A lysine stood out on the surface of ThiS, a thiamine biosynthesis protein from Vibrio. Set in a helix beside loops and strands bearing nonpolar side chains, it offered an antibody Fv a positive charge to pair with, a hydrocarbon stem to lie against and a backbone to hydrogen-bond. All the structures and binding effects described here came from computation, and none was measured.

Target: MNEVVVTINDKLTNIGMESSLIEVLDEQGIPSEGCAIALNNKVIPKSKWNTIQIQKGDTLSVFRAIAGG

Starting Fv: VH: QVELVQSGAEVKKPGESLKISCKGSGYTSDYYKDGWVRQAPGKGLEWMGEIIPILGTTEYSPSFQGQVTISADKSISTAYLQWSSLKASDTAMYYCARGLLGDTYFEYWGQGTLVTVSS VL: DIALTQPASVSGSPGQSITISCTGTSSDVDGLDYVSWYQQHPGKAPKLMIYEASKRASGVSNRFSGSKSGNTASLTISGLQAEDEADYYCSSPGDSINSLVFGGGTKLTVL

Predicted starting complex, target first:
Amino acid sequence: MNEVVVTINDKLTNIGMESSLIEVLDEQGIPSEGCAIALNNKVIPKSKWNTIQIQKGDTLSVFRAIAGG
Amino acid sequence: QVELVQSGAEVKKPGESLKISCKGSGYTSDYYKDGWVRQAPGKGLEWMGEIIPILGTTEYSPSFQGQVTISADKSISTAYLQWSSLKASDTAMYYCARGLLGDTYFEYWGQGTLVTVSS
Amino acid sequence: DIALTQPASVSGSPGQSITISCTGTSSDVDGLDYVSWYQQHPGKAPKLMIYEASKRASGVSNRFSGSKSGNTASLTISGLQAEDEADYYCSSPGDSINSLVFGGGTKLTVL
């Protein structure tokens, strides 16, 4: 099994090679509801979470518990 | 109450610059996006682009890339749409709209700013 | 980029049900899971009615429903009322990340 190192919320994290965003959320125990995700400072819409692959050295920002009016 | 209030109608000549604004209130999350949507007279809606103020990032429709500048001042919950040199074809209603990050839609809309560009 | 095709107009009588279609140009239909519908009365801003194909926005009557099949999303309005007379736009994520595309709009007339 090949792993790559990425940064998730400023923490170095090992993930499986060729993981999609949705797969990374599952691996990290992050619920997909109520989250927004930025990859390398670019927000990825939910419609693309199953197709965008995470690469070595990528930076993910996970924004949880989104409160709105 | 969440509210988006846009700056007033503008009458301009070709070649003039313009910056219009959209101020939000009542919205408690920092994790939002502000989009700009054009509607030419008698025509449909066109997404121009959007900004995510907490990240300082913008996205543009290919049709509007290089034609306008989208910016924001997060401290006053305000987004801006700006032209350096207006054309007659920029005559339209311009809506701002706000949604949560990652959503593929806009839940809140401003009242619109009519921009008229004529010689 | 994806294009969304809507009929230019539809009409119905009070109390009837009508359906407005929104057809994408690609059989790759992941974007249709994320179709939204907006209502726009003359001189007013658009109002979100349906998001994520079938979810009603807050405060929207259950007379409005959304569905999808293949590369076509549909907005159905049951129990048609005079105030439903408006323009209706579908929207979907575009081909580029974070892009958005609107359909051409459908004018609903209540006779």

Numbering runs sequentially along each chain, following no antibody scheme. Antibody residues are marked heavy or light, and unmarked residues belong to the target.

At the outset that lysine, K46, paired with heavy D103 and shared a backbone hydrogen bond with heavy G102, while light Y34 lay against it and S47. Heavy Y31, I52, L100 and L101 met a nonpolar surface formed by A36, V43, F63 and I66. Light G94, I97 and N98 gripped the segment from K42 to K48. Each design was compared with the parent sequence, meaning the best one so far.

As for heavy T57->N / light D30->S, the antibody was predicted to bind about as well as before. The CDR-H2 asparagine turned a glancing contact with N41 into a hydrogen bond to its backbone, while the CDR-L1 serine gave up a faint contact with N50 and T51. The exchange brought no evident advantage, and the parent sequence stood.

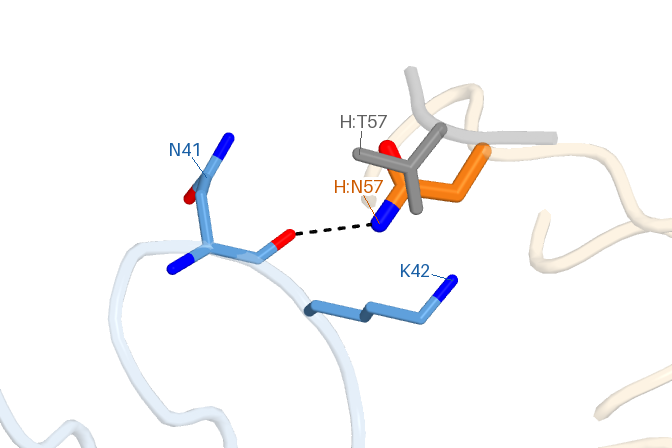
Heavy T57->N is shown near N41 and K42, with the old side chain gray, the new one orange and target residues blue. Each close-up shows one of several predicted models, with close polar atoms joined by dashes; only those that persist from model to model count as bonds in the text.

Variant heavy Y31->N / heavy T104->D gave a large gain in predicted affinity. In CDR-H1, the asparagine kept the contact with F63 and added a hydrogen bond to the R64 backbone. In CDR-H3, where threonine had only grazed P45 and S47, aspartate bonded to both the side chain and backbone of S47, as a carboxylate is well suited to do. Heavy I54 also settled against F63. Both substitutions entered the parent sequence, their separate shares unresolved.

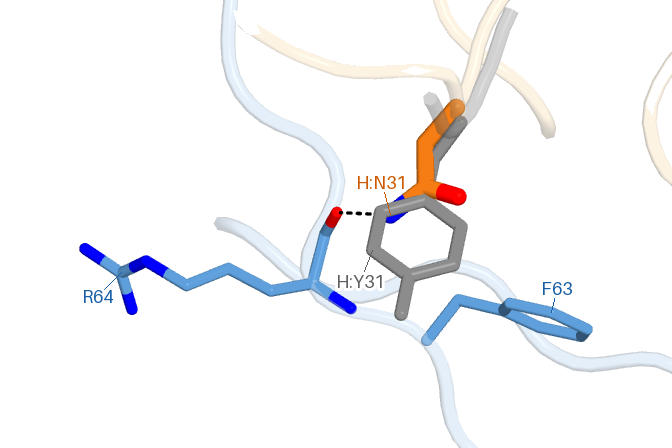
Heavy Y31->N is shown with target F63 and R64.

All told, the heavy G26->Q / heavy D104->L variant was predicted to bind far more weakly and was set aside. Heavy position 26 had no lasting contact in either form. The leucine rested on P45 but could not replace the hydrogen bonds to S47. Although heavy L55 reached F63, K46 lost its bonds to heavy G102 and light E52, and S47 lost light P93. Removing the aspartate was the likelier cause.

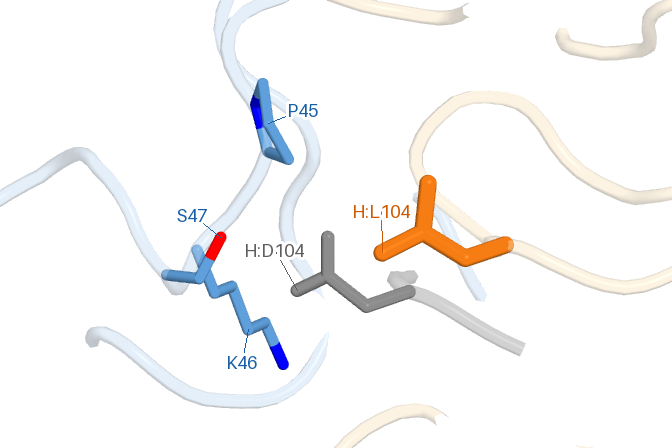
Heavy D104->L is shown with target P45, K46 and S47.

With light Y34->E / light I97->V, the antibody ended up far worse in predicted binding. The parent's tyrosine had covered K46 and S47, and its CDR-L3 isoleucine had met K42 and I44. No reliable complex could be modelled, so a loss of packing from the smaller side chains remained only a plausible explanation.

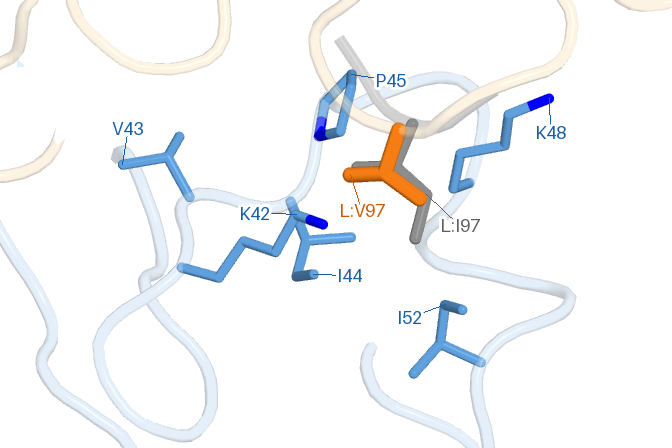
Light I97->V is shown with target K42, V43, I44, P45, K48 and I52.

Variant heavy D104->L / light D30->S brought a large loss of predicted affinity, and its placement on the target was uncertain. The light substitution had appeared in a neutral design and the heavy one in a poor design, which again cast suspicion on giving up the hydrogen bonds to S47.

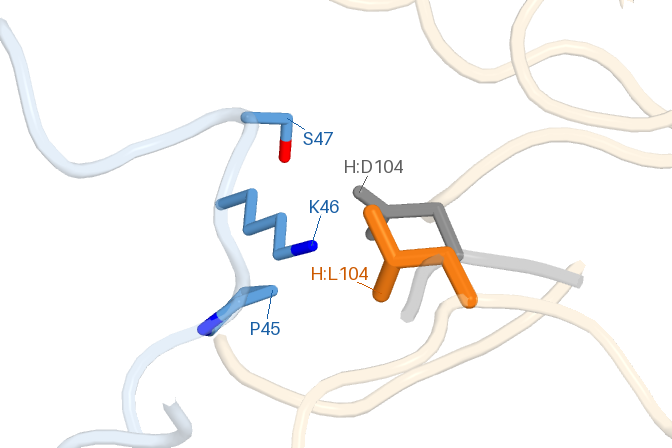
Heavy D104->L appears beside target P45, K46 and S47.

Overall, the heavy N31->I / heavy L101->Y design bound far more weakly in the prediction. Isoleucine touched A65 in place of F63 and the R64 backbone. The CDR-H3 tyrosine kept V43 and reached A36, but heavy I54 left F63 and heavy L100 left I66. The lost hydrogen bond or the bulkier ring may have unsettled the neighboring packing.

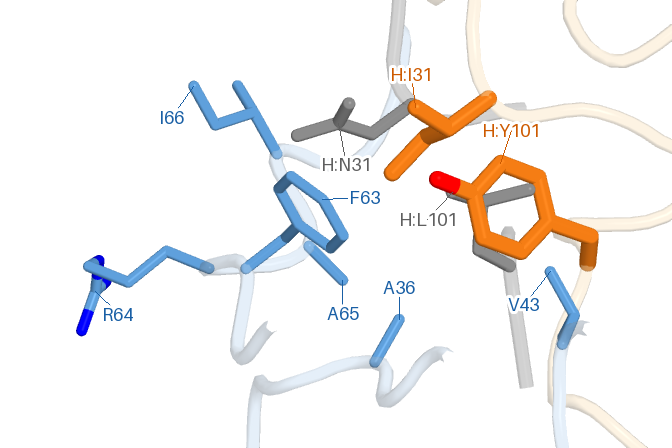
Heavy N31->I / heavy L101->Y is shown with target A36, V43, F63, R64, A65 and I66.

As for heavy K33->A / light P93->D, predicted binding was far worse. Neither residue at heavy 33 engaged the target. In CDR-L3, aspartate replaced proline's packing on S47 with a hydrogen bond and paired with K48, while heavy D103 paired with K46. Yet light G94 lost its bond to K48, and heavy D104 its bond to the S47 backbone. Proline's rigidity may have been worth more than the new polar contacts.

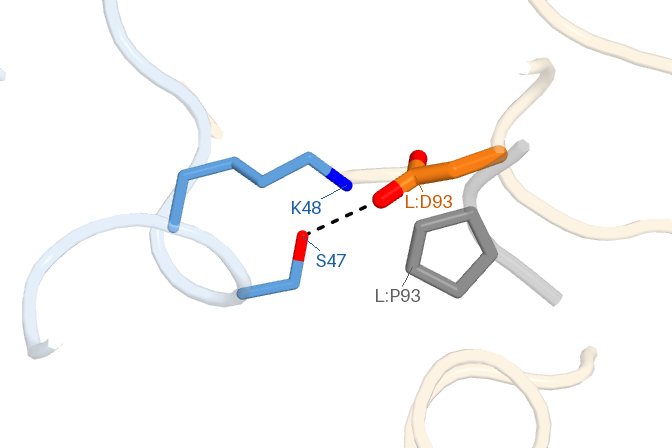
Light P93->D is shown with target S47 and K48.

Variant light Y34->H / light K55->Y showed a loss of predicted affinity. Histidine retained S47 but no longer covered K46. The CDR-L2 tyrosine made no stable contact, though it removed a positive charge near K46, which exchanged its salt bridge with light E52 for one with heavy D103. Any relief of repulsion apparently failed to offset the other changes around the lysine.

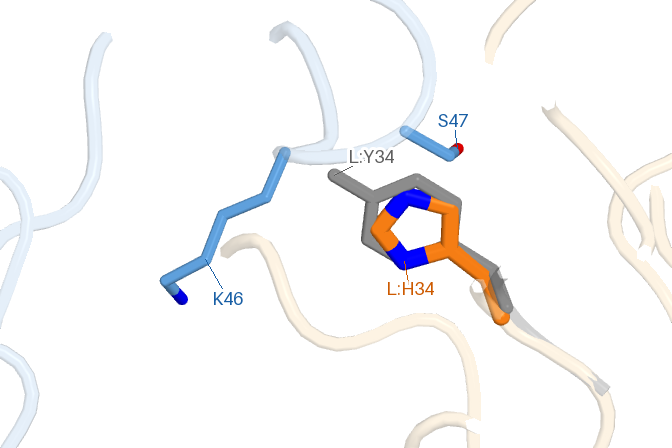
Light Y34->H is shown with target K46 and S47.

Taken together, heavy E59->W / heavy G102->M greatly weakened computed binding. Tryptophan lost the glutamate's marginal contact with K42. Methionine preserved the backbone bond to K46 and spread across G34, C35, A36, K46 and A65, but heavy I54 parted from F63 and light I97 from K42. A side chain in place of glycine may have wedged other parts of the interface apart.

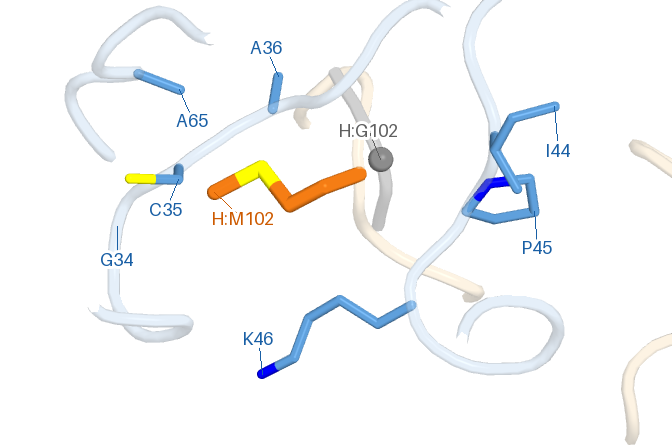
Heavy G102->M is shown with target G34, C35, A36, I44, P45, K46 and A65.

With heavy N31->D / heavy D104->T, the antibody was expected to bind far worse. The new aspartate merely brushed A65 and I66, abandoning F63 and R64, and heavy L100 lost I66. Unlike asparagine, a charged aspartate cannot donate a side-chain hydrogen bond. Threonine meanwhile gave up the bonds to S47, so either substitution could have contributed.

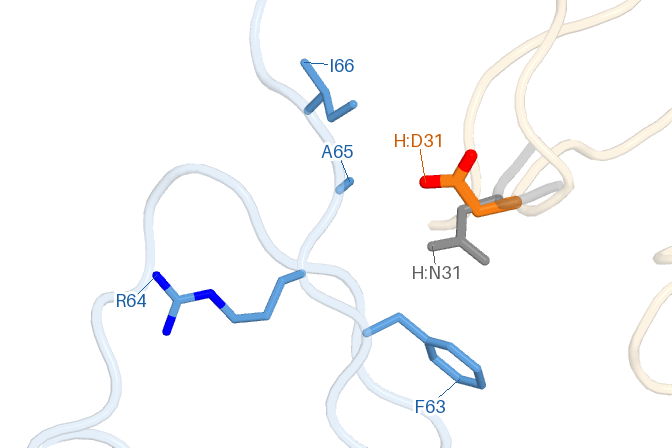
Heavy N31->D is shown with target F63, R64, A65 and I66.

Variant heavy L101->V / light Y34->T led to a steep fall in predicted affinity and yielded no trustworthy bound structure. In the parent sequence, the leucine had reached V43 and the tyrosine had lain over K46 and S47. Shorter, beta-branched side chains perhaps could not span those distances.

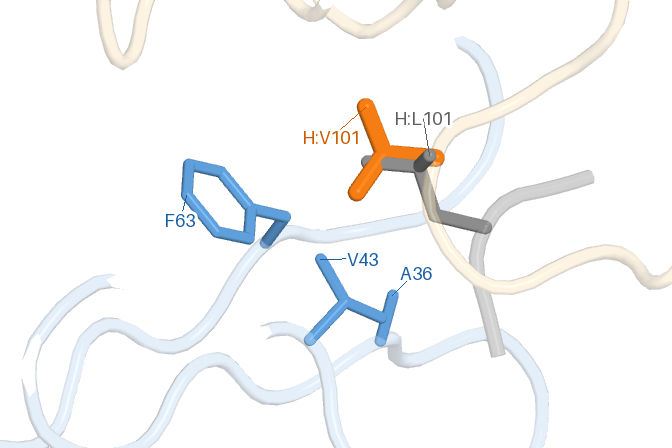
Heavy L101->V is shown with target A36, V43 and F63.

All told, the light Y34->S / light N98->L variant was computed to bind far more weakly. It removed the ring beside K46 and the CDR-L3 amide that had bonded to the V43 backbone. Neither replacement had the chemistry to take over those roles, although the modelled complex was too uncertain to show what followed.

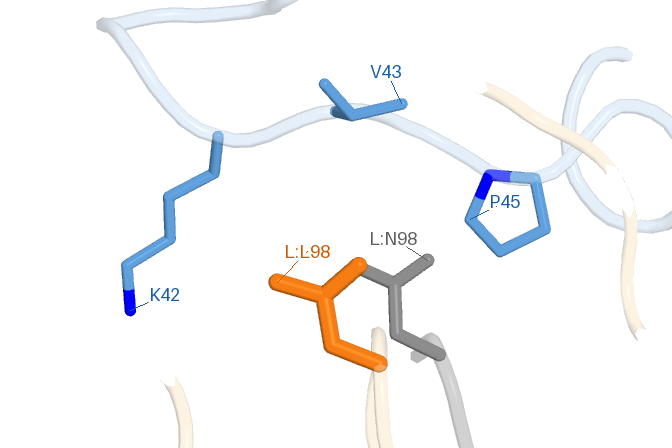
Light N98->L is shown with target K42, V43 and P45.

As for heavy D103->E / heavy Y108->Q, the antibody was predicted to bind better. In the parent sequence, heavy D103 no longer held the target steadily, whereas glutamate, longer by one methylene, formed a salt bridge with K46. Heavy D104 lost its bond to the S47 backbone. The extra reach may have helped, though an indirect effect of heavy 108, which had no stable contact before or after, could not be excluded. Both substitutions were carried forward.

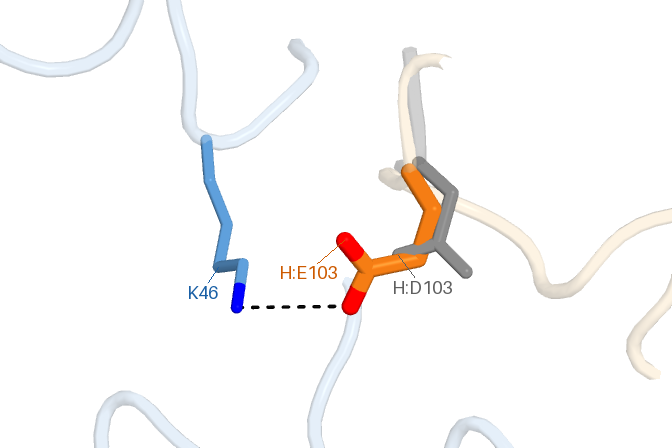
Heavy D103->E is shown with target K46.

Variant heavy N31->Y / heavy I52->V produced a gain in predicted affinity and became the parent sequence. The restored tyrosine traded the contacts with R64 for packing against F63 and I66, natural partners for an aromatic ring. The smaller CDR-H2 valine still met V43. This suggested that the earlier large gain owed more to heavy D104 than to heavy N31, although the backgrounds differed.

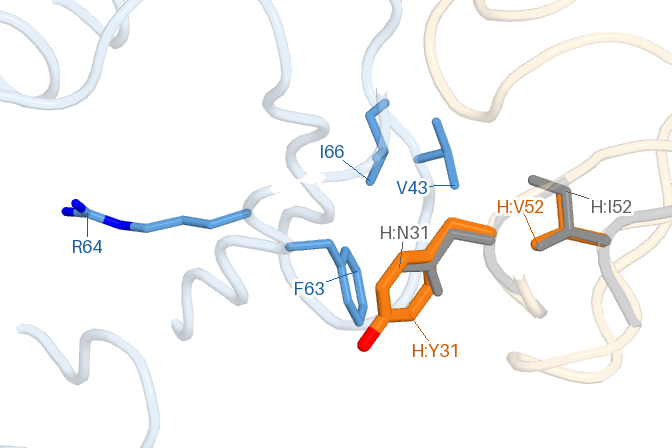
Heavy N31->Y / heavy I52->V is shown with target V43, F63, R64 and I66.

On balance, the heavy T57->D / light P93->T design was predicted to bind more weakly. Aspartate gained a salt bridge with K42, the new threonine bonded to S47 and touched K48, and light I97 reached P45. Against this, light G94 lost K48, light I97 lost K42 and heavy L55 lost N41. Replacing the proline may again have disturbed CDR-L3.

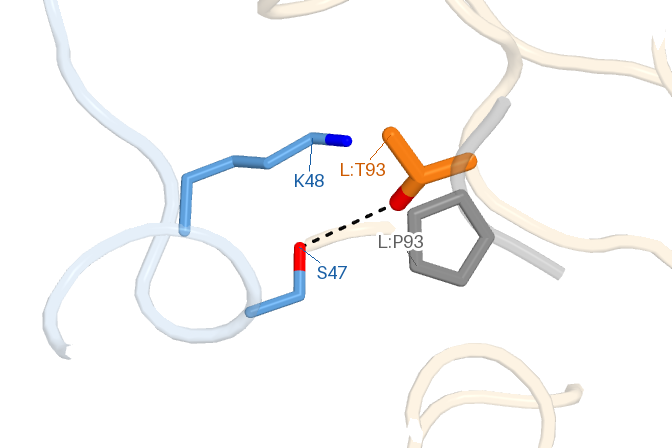
Light P93->T is shown with target S47 and K48.

With heavy E103->D / light P93->E, modelled binding ended up far worse. The shortened heavy-chain acid let go of K46. The light-chain glutamate bonded to S47 and lay against P45 and K48, but light I97 lost I44 while gaining P45. As with the other replacements of this proline, the bond from light G94 to K48 disappeared, consistent with an altered loop shape.

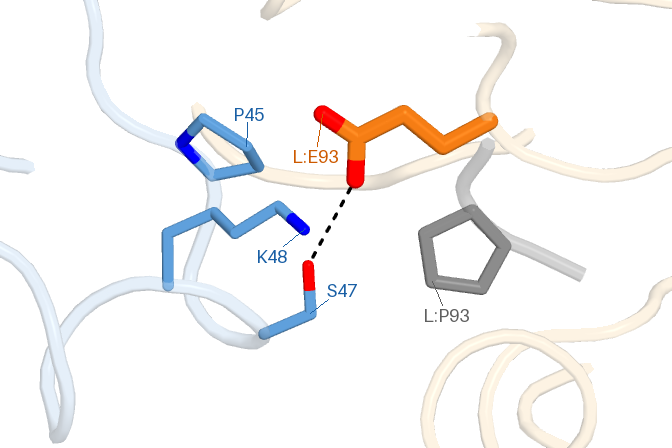
Light P93->E is shown with target P45, S47 and K48.

Variant light E52->Y / light S96->E left predicted affinity about level and was not retained. Tyrosine reduced a salt bridge with K46 to a passing contact, light position 96 only skimmed K48 in either form, and light N98 gained packing against P45. The bridge seemed dispensable here, perhaps because heavy E103 still paired with the lysine.

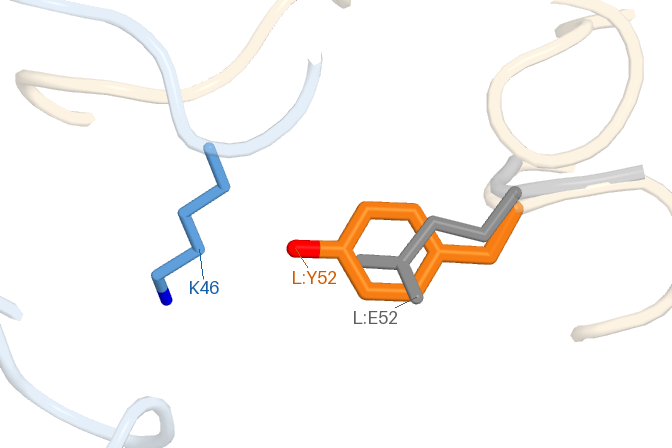
Light E52->Y is shown with target K46.

In sum, the heavy E103->D / light Y34->F variant was predicted to bind much like the parent sequence, which was kept. Phenylalanine covered K46 and S47 as tyrosine had, suggesting that the ring mattered more than its hydroxyl. Aspartate lost the bridge to K46, but heavy D104 regained its bond to the S47 backbone, possibly in compensation. The shorter acid was therefore not always costly.

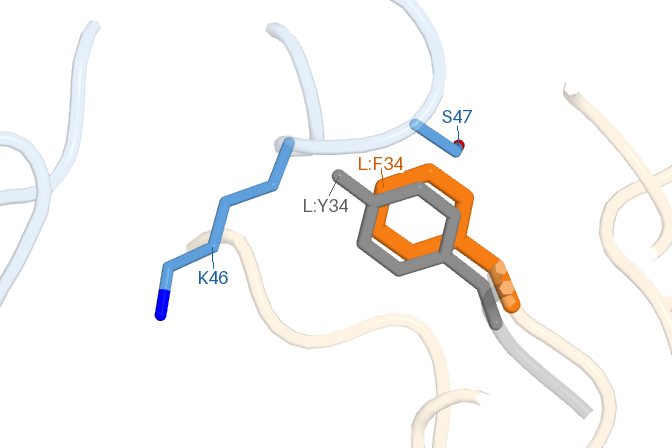
Light Y34->F is shown with target K46 and S47.

The best design overall was the one produced by heavy N31->Y / heavy I52->V. It differed from the start by I52->V / D103->E / T104->D / Y108->Q, all in the heavy chain. Its predicted binding was far better than that of the starting Fv, and its interface was modelled with confidence.

Final Fv: VH: QVELVQSGAEVKKPGESLKISCKGSGYTSDYYKDGWVRQAPGKGLEWMGEIVPILGTTEYSPSFQGQVTISADKSISTAYLQWSSLKASDTAMYYCARGLLGEDYFEQWGQGTLVTVSS VL: DIALTQPASVSGSPGQSITISCTGTSSDVDGLDYVSWYQQHPGKAPKLMIYEASKRASGVSNRFSGSKSGNTASLTISGLQAEDEADYYCSSPGDSINSLVFGGGTKLTVL

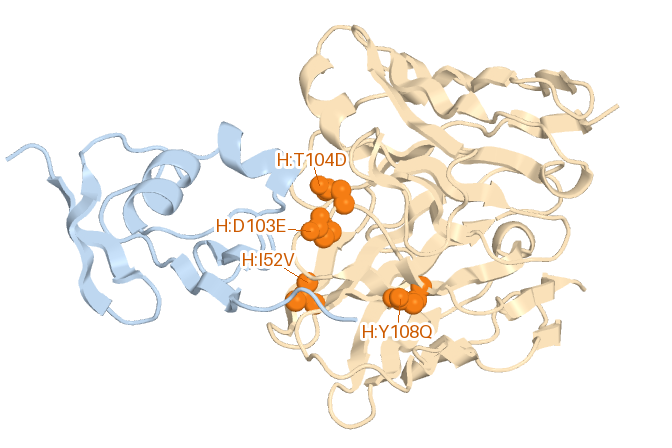
The whole final complex is shown with the target pale blue, the antibody pale orange and the side chains that differ from the start as orange spheres.

The predictions favored a binder that enclosed K46 and S47. This called for a six-membered aromatic ring at light 34, an aspartate at heavy 104 to bond with S47, and glycine at heavy 102 against the K46 backbone. Glutamates at heavy 103 and light 52 met the lysine's charge, though each was replaced in one design without clear cost. Alongside, light P93 appeared to position light G94 for K48, while light I97 covered K42 and I44 and light N98 bonded to the V43 backbone. The nonpolar surface was best served by tyrosine at heavy 31 with valine at heavy 52 and leucine at heavy 101.

Because substitutions came in pairs, these assignments remained inferences. The changes to avoid were those found in designs of weaker predicted binding: smaller or nonaromatic residues at light 34, leucine or threonine at heavy 104, replacement of light P93, and a change of bulk at heavy 101 or 102. New contacts seldom helped when they displaced the packing and backbone hydrogen bonds around them.